The target is a bacterial response regulator receiver domain-containing protein.

Target sequence: MPIRQKIVAVVDDDRSMLKAIERLLGARGFRVEVSLSAEAFLASGASEYADCLLLDIQLGQMSGLELRRQLAKCGCTIPVIFITAVDAESTRQEALKAGCAGFLRKPFPSHLLFAAIQKALG

Starting minibinder sequence: SAEEEMRRIEEAYEEVKRPLAAGFLAVLKNNPGLSKEERSRVTTEFLKLQKALHRALMAMLADVERRAQ

Folding the sequences together gives this model.
Amino acid sequence: MPIRQKIVAVVDDDRSMLKAIERLLGARGFRVEVSLSAEAFLASGASEYADCLLLDIQLGQMSGLELRRQLAKCGCTIPVIFITAVDAESTRQEALKAGCAGFLRKPFPSHLLFAAIQKALG
Amino acid sequence: SAEEEMRRIEEAYEEVKRPLAAGFLAVLKNNPGLSKEERSRVTTEFLKLQKALHRALMAMLADVERRAQ
């Protein structure tokens, strides 16, 4: 059986960041689905079929931490890699408490992004 | 054909999903006074509906596959 193309969902309110990640992961053979907000991600339905979620913590109305908690409440098992520009230990501890497959600080080198995704996909 | 039936089922799914997703976004946008708890409940109920709809899609596609044997 051919291996199905992996789908990485990305949620970040920065359009430049979304375009950069889409380009990097696309070059590695991933299908990338981007959303500018947590609400847009939920509305897209990608939580039902994406293989991995890259999730910015600092989002508009619903934060990335709130989105992770909502997904957990509804039994979504998609591995989540958090991304943040914030250099605060309390934020890191909240992300770990909410459960995550990885945690990346912006700016991050592309090889750390690839490594985190590979680990999350198993 | 089975391919045509599956395509029609997928189109019907999208016709239900699209307004459901739009309605969810509209409720949140048009009701900024909702409490954190109320917003969380709206979100949770939407996700339950979305999951149920997707399960129905998968079941209908699987049935078409079985009948095409």

All structures and outcomes here are predictions, and none rests on a binding measurement.

Problem: The binder's His54, on its second helix, rests against target Glu48. What does changing histidine 54 to tyrosine do?

Solution: The design comes out ahead in the prediction and becomes the incumbent, the best so far and the basis for the next round. Tyr54 touches both Glu48 and Tyr49 of the target, probably because its larger ring reaches farther.

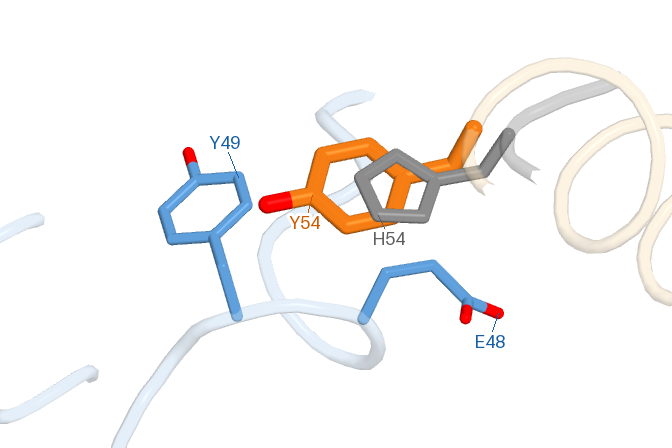
Histidine 54 to tyrosine, with the old side chain gray, the new one orange, and target Glu48 and Tyr49 blue. Here and below, any dashes link polar atoms that lie close in one sampled model; some don't hold up in repeat predictions, and the text doesn't count them.

Problem: Binder Leu47 lies against target Leu42 and Cys74, and Tyr54 against target Glu48 and Tyr49. What follows from changing leucine 47 to methionine and tyrosine 54 to glutamine?

Solution: The pair comes out behind and is dropped. Met47 adds target Leu71, but Gln54 only grazes Glu48. Losing the ring may be the cost, though the two effects cannot be separated.

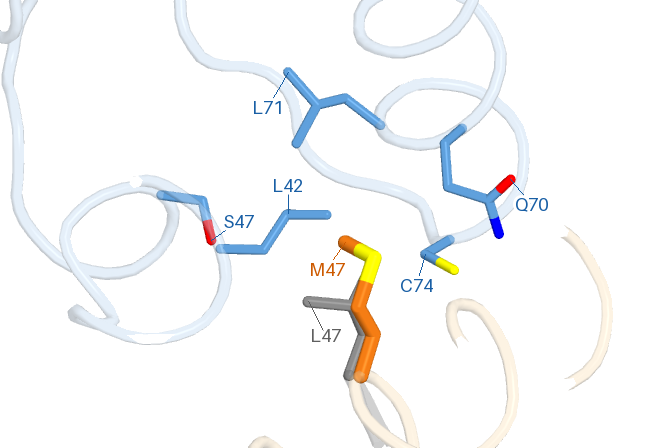
Leucine 47 to methionine, near target Leu42, Leu71 and Cys74.

Problem: On the second helix, Lys51 leans on target Glu48 and forms a salt bridge with it. Does changing lysine 51 to arginine matter?

Solution: The prediction puts it ahead, and Arg51 joins the incumbent. It keeps those contacts and adds a hydrogen bond to the target's Cys74 backbone. Its branched, charged tip seems able to serve both partners.

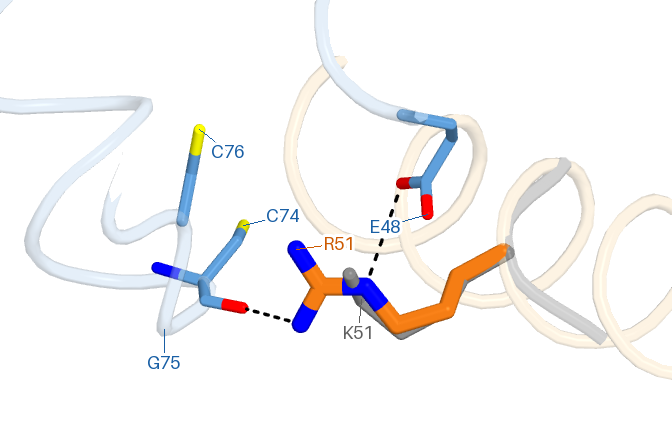
Lysine 51 to arginine, beside target Glu48 and Cys74.

Problem: Leu28, on the binder's first helix, touches target Glu39, while Arg51 links target Glu48 and Cys74. How do leucine 28 to lysine and arginine 51 to alanine fare together?

Solution: They fall far behind. Lys28 merely brushes target Met62, and Ala51 loses the salt bridge and backbone bond. Binder Lys36 also loses its salt bridge to target Glu66. Both replacements could contribute.

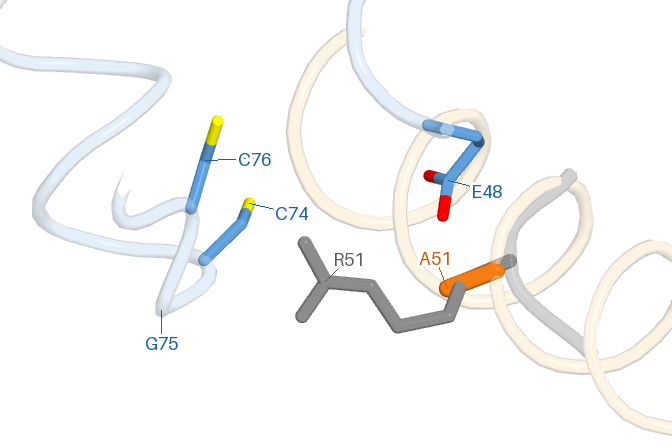
Arginine 51 to alanine, with target Glu48 and Cys74.

Problem: With Arg51 still holding target Glu48 and Cys74 in the incumbent, what about arginine 51 to tyrosine?

Solution: This round ends far behind. The model cannot place Tyr51 reliably, so blaming the missing positive charge remains a guess.

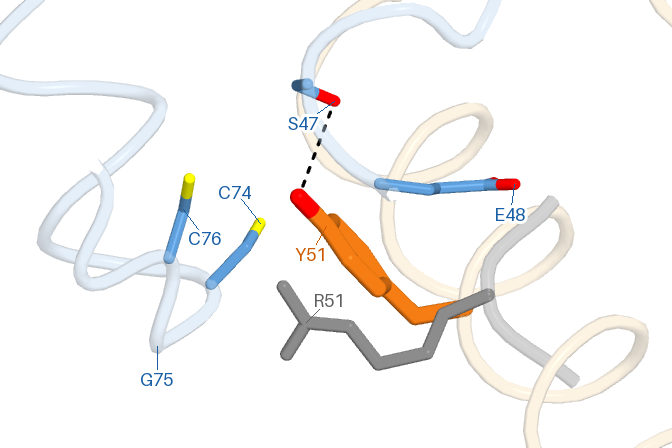
Arginine 51 to tyrosine, near target Ser47, Glu48 and Cys74.

Problem: Lys36, early in the second helix, pairs its charge with target Glu66. What comes of lysine 36 to tyrosine?

Solution: The prediction is about level, and the incumbent stays. Tyr36 lies against Glu66, while binder Thr44 loses its hydrogen bond to target Gln70. Ring packing may roughly offset the lost polar contacts.

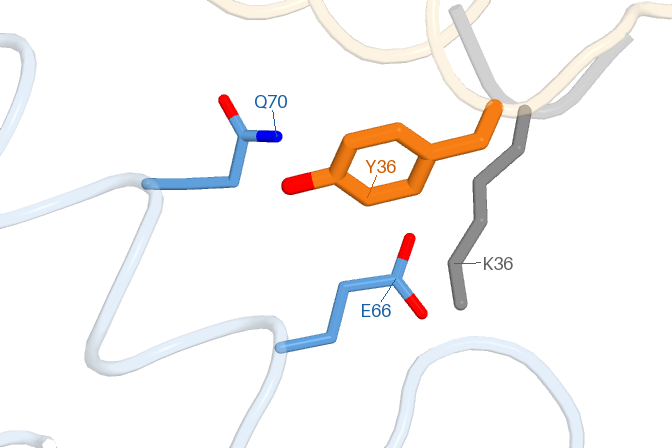
Lysine 36 to tyrosine, beside target Glu66 and Gln70.

Problem: Phe24, on the first helix, presses against target Leu42. What happens on changing phenylalanine 24 to alanine?

Solution: The variant lands far behind. Ala24 has no lasting target contact, binder Leu25 and Phe46 both leave target Ala43, and the Lys36 salt bridge disappears. The ring apparently supports the surrounding interface.

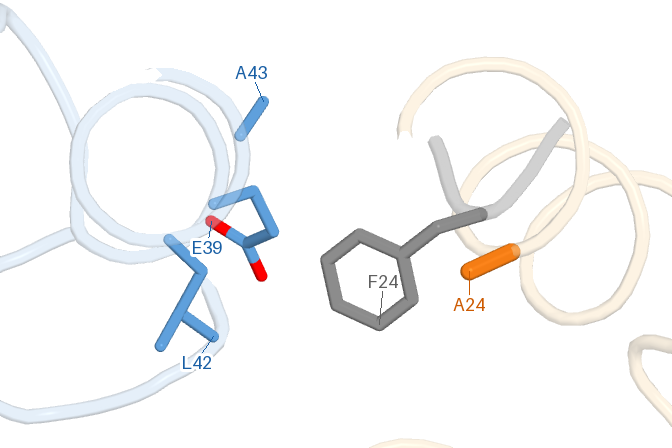
Phenylalanine 24 to alanine, facing target Glu39, Leu42 and Ala43.

Problem: Binder Leu28 sits against target Glu39. What does leucine 28 to lysine do alone?

Solution: It comes out behind. Lys28 skims target Met62 and forms no salt bridge with Glu39, while the binder's bonds from Lys36 and Thr44 are lost. Nonpolar packing seems more useful here than charge. The steeper fall when Ala51 accompanies this replacement suggests that losing Arg51 has its own cost.

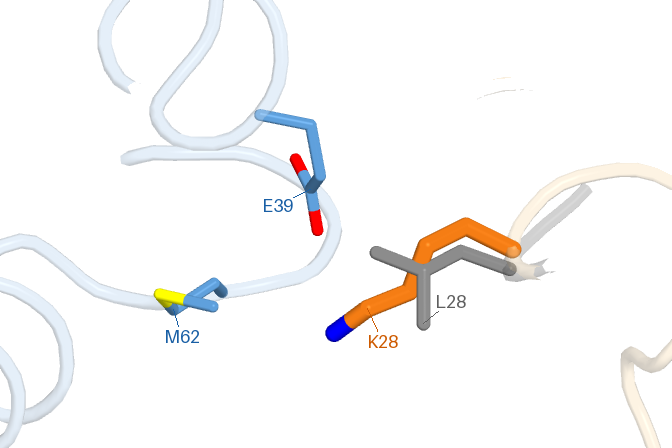
Leucine 28 to lysine, near target Glu39 and Met62.

Problem: Binder Thr44 hydrogen-bonds to target Gln70 and touches Cys74, and Arg51 engages target Glu48 and Cys74. How do threonine 44 to serine and arginine 51 to lysine compare?

Solution: Together they come out behind. Ser44 hardly reaches either partner, and Lys51 keeps the salt bridge without the backbone bond. Both probably lose some fit despite their similar chemistry.

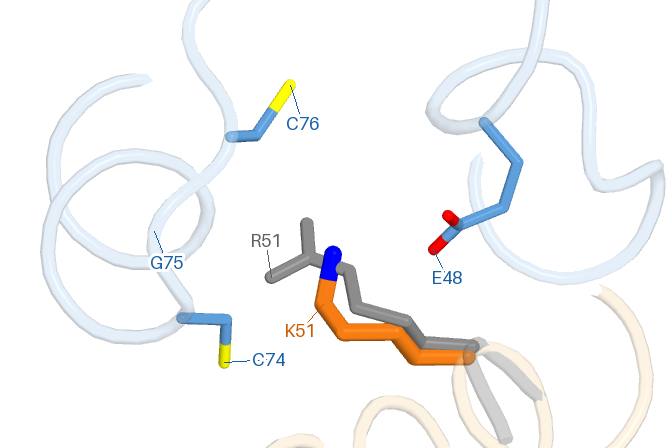
Arginine 51 to lysine, with target Glu48 and Cys74.

Problem: Binder Phe24 meets target Leu42, whereas Met58, on the second helix, has no stable target contact. What results from phenylalanine 24 to tyrosine with methionine 58 to glutamine?

Solution: The pair comes out ahead, and both enter the incumbent. Tyr24 now rests on target Glu39, Gln58 still has no regular partner, and binder Thr44 leaves target Cys74. The contacts do not clearly explain the gain, and neither replacement can take sole credit.

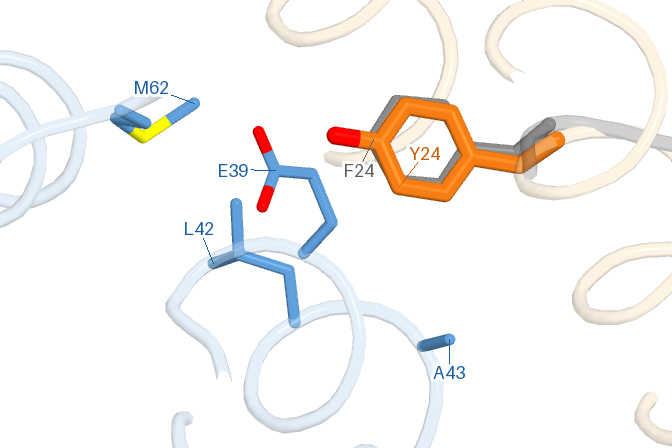
Phenylalanine 24 to tyrosine, near target Glu39 and Leu42.

Problem: Thr43, on the second helix, lies against target Gln70. What is the effect of threonine 43 to isoleucine?

Solution: The prediction places it far behind. Ile43 contacts target Leu42 and Met62 instead. Binder Thr44 regains target Cys74 but loses its Gln70 bond, and binder Tyr24 and Phe46 leave target Glu39 and Leu42, respectively. The added bulk may displace these neighbours.

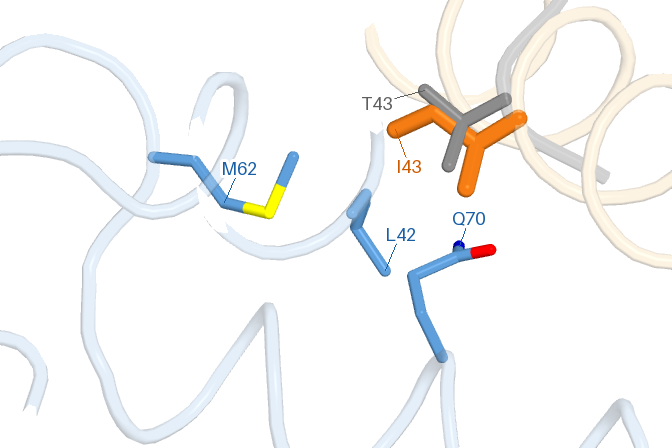
Threonine 43 to isoleucine, among target Leu42, Met62 and Gln70.

Problem: Given that Leu28 touches target Glu39, does leucine 28 to isoleucine make a difference?

Solution: The two finish about even, so leucine stays. Ile28 also touches Glu39, suggesting that a similarly sized nonpolar side chain suffices.

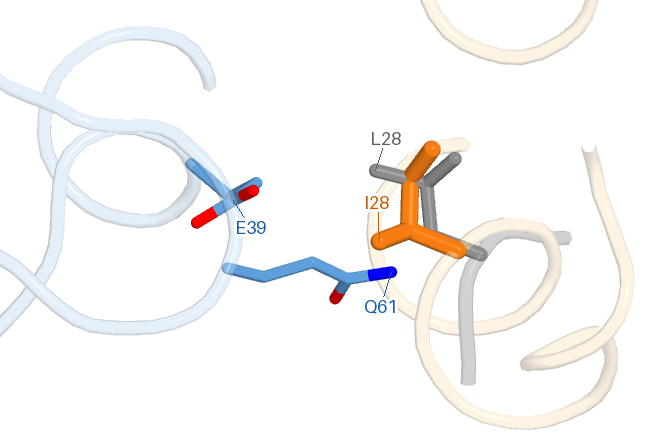
Leucine 28 to isoleucine, beside target Glu39 and Gln61.

Problem: Leu47, on the second helix, nestles against target Leu42 and Cys74. How does leucine 47 to phenylalanine fare?

Solution: It falls behind the incumbent. Phe47 keeps both partners and adds target Ser47, Leu71 and Cys76, so contacts alone do not explain the result. The ring may crowd this site.

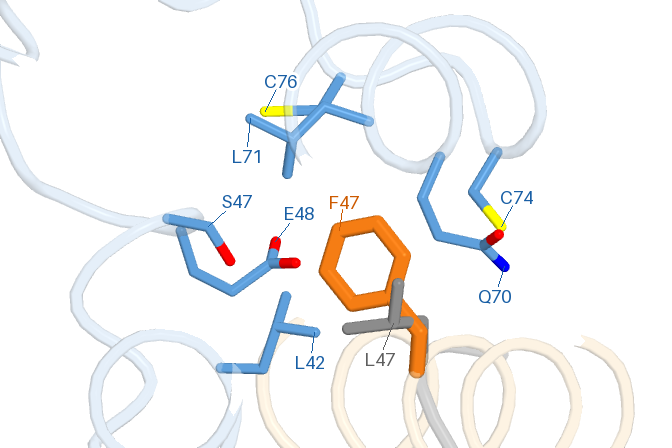
Leucine 47 to phenylalanine, among target Leu42, Ser47, Leu71, Cys74 and Cys76.

Problem: Tyr24 rests on target Glu39, and Arg51 bonds to target Glu48 and Cys74. What about tyrosine 24 to valine plus arginine 51 to histidine?

Solution: This combination comes out far behind. Val24 loses steady contact, and His51 hydrogen-bonds to Glu48 without the salt bridge or backbone bond. Binder Thr44 and Leu47 gain contacts while Leu28 and Phe46 lose them. Shorter reach at either replaced position could be responsible.

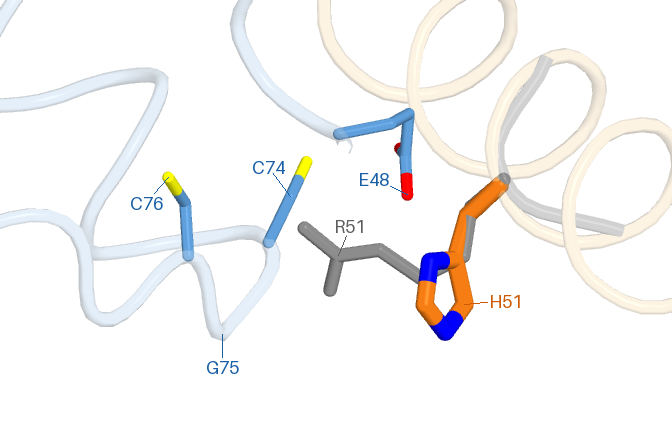
Arginine 51 to histidine, near target Glu48 and Cys74.

Problem: Ala21, on the binder's first helix, touches target Ala43, and binder Thr43 touches target Gln70. Where do alanine 21 to asparagine and threonine 43 to tyrosine lead?

Solution: The design ends far behind. Neither new side chain has a trustworthy modelled position, so crowding by the larger residues is only a possibility.

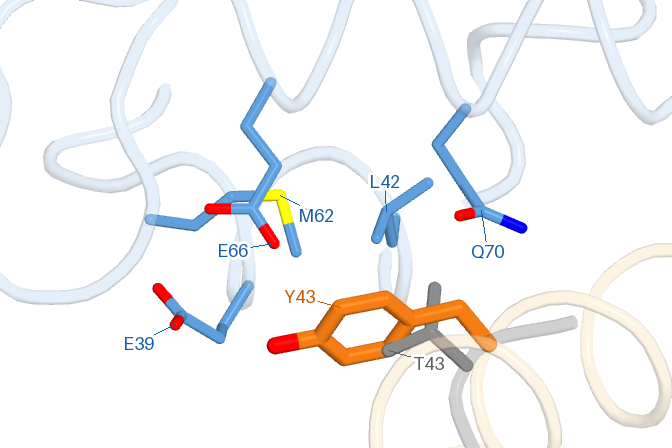
Threonine 43 to tyrosine, with target Leu42, Met62 and Gln70.

Problem: Binder Tyr24 and Leu28 both lean on target Glu39. What follows from tyrosine 24 to arginine and leucine 28 to valine?

Solution: In the prediction they trail far behind. Arg24 only grazes target Glu39 and Leu42, Val28 has no persistent contact, and binder Leu25 and Phe46 lose packing, though Leu47 gains target Leu71. An opposite charge near Glu39 apparently cannot make up for the lost fit.

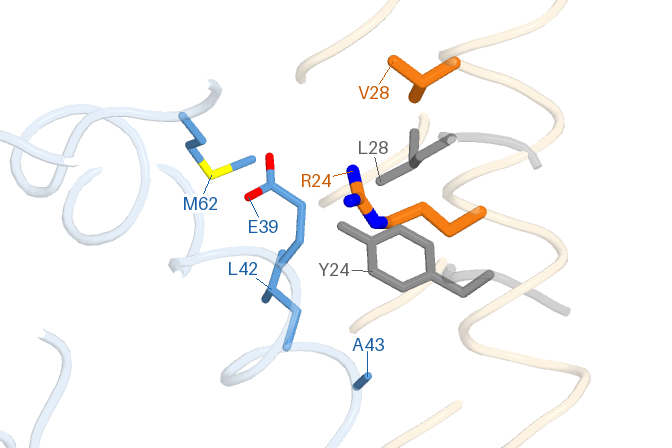
Tyrosine 24 to arginine and leucine 28 to valine, facing target Glu39 and Leu42.

Problem: With Tyr24 lying on target Glu39, what does tyrosine 24 to threonine do?

Solution: It comes out far behind. Thr24 makes no steady contact, binder Leu25 and Phe46 leave target Ala43, and Leu28 leaves target Glu39. A hydroxyl without the large ring seems insufficient.

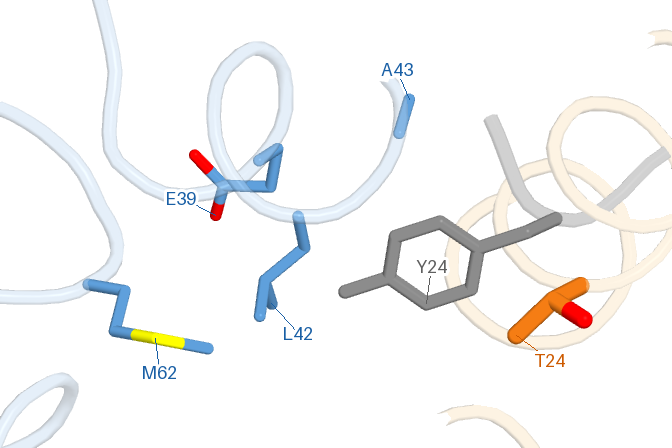
Tyrosine 24 to threonine, near target Glu39, Leu42 and Ala43.

Problem: Ser40, on the second helix, hydrogen-bonds to target Gln70. How does serine 40 to glycine compare?

Solution: The round is roughly a tie, and serine stays. Gly40 scarcely meets Gln70, but binder Arg39 gains a hydrogen bond to target Gln61, which may compensate.

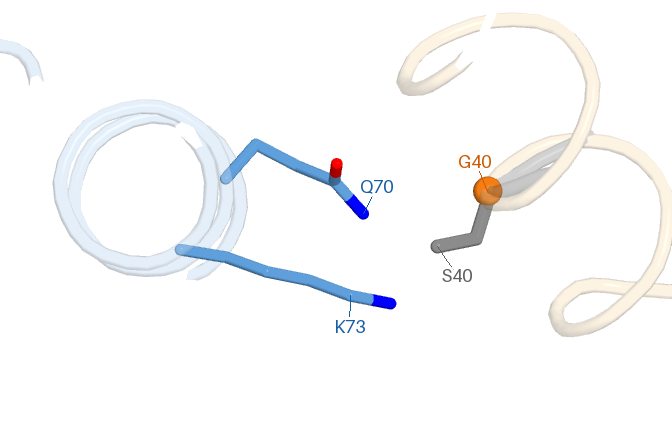
Serine 40 to glycine, beside target Gln70 and Lys73.

Problem: Arg51 bridges target Glu48 and the Cys74 backbone. What happens with arginine 51 to proline?

Solution: The prediction leaves it far behind. Pro51 touches Glu48 but makes neither polar bond, and it may also distort the helix.

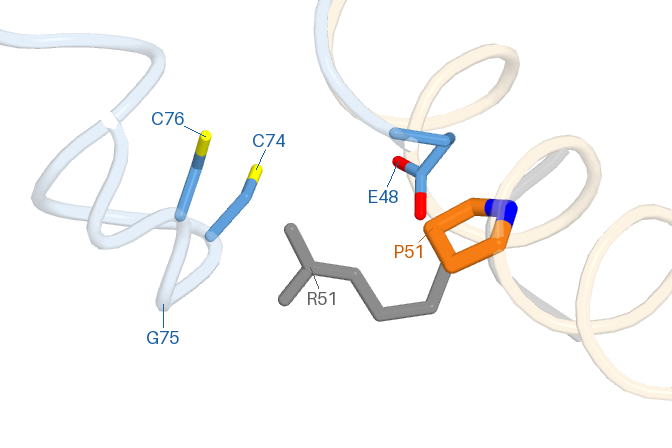
Arginine 51 to proline, with target Glu48 and Cys74.

The best design overall carries phenylalanine 24 to tyrosine, lysine 51 to arginine, histidine 54 to tyrosine and methionine 58 to glutamine. It comes out far ahead of the start, with a confidently predicted interface.

Final sequence: SAEEEMRRIEEAYEEVKRPLAAGYLAVLKNNPGLSKEERSRVTTEFLKLQRALYRALQAMLADVERRAQ

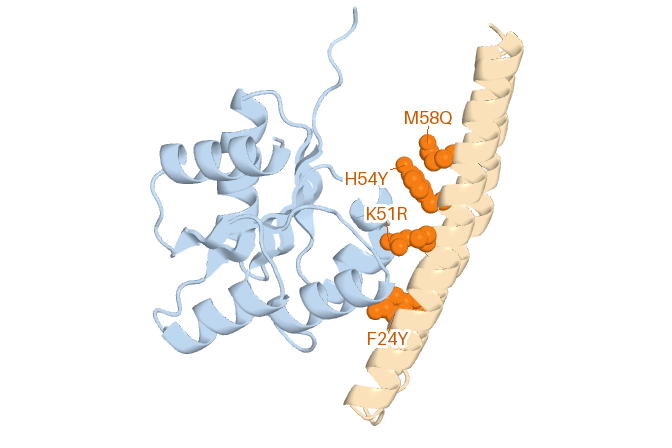
The final complex, with the target pale blue, the binder pale orange and the side chains that differ from the start as orange spheres.

Against this target, the predictions favor arginine at binder position 51, reaching target Glu48 and the Cys74 backbone, and tyrosine at 54, covering target Glu48 and Tyr49. On the first helix they favor an aromatic ring at 24 and leucine or isoleucine at 28, near target Glu39. On the second they prefer threonine at 43 against target Gln70 and leucine at 47 against target Leu42 and Cys74. Binder positions 36 and 40 tolerate the replacements tried, while Lys17, Leu25, Phe46 and Gln50 make modelled contacts but go untested.

The predictions argue against small residues at 24, lysine at 28, extra bulk at 43 or 47, and giving up Arg51. They also caution that a side chain touching more of the target does not necessarily make a better design.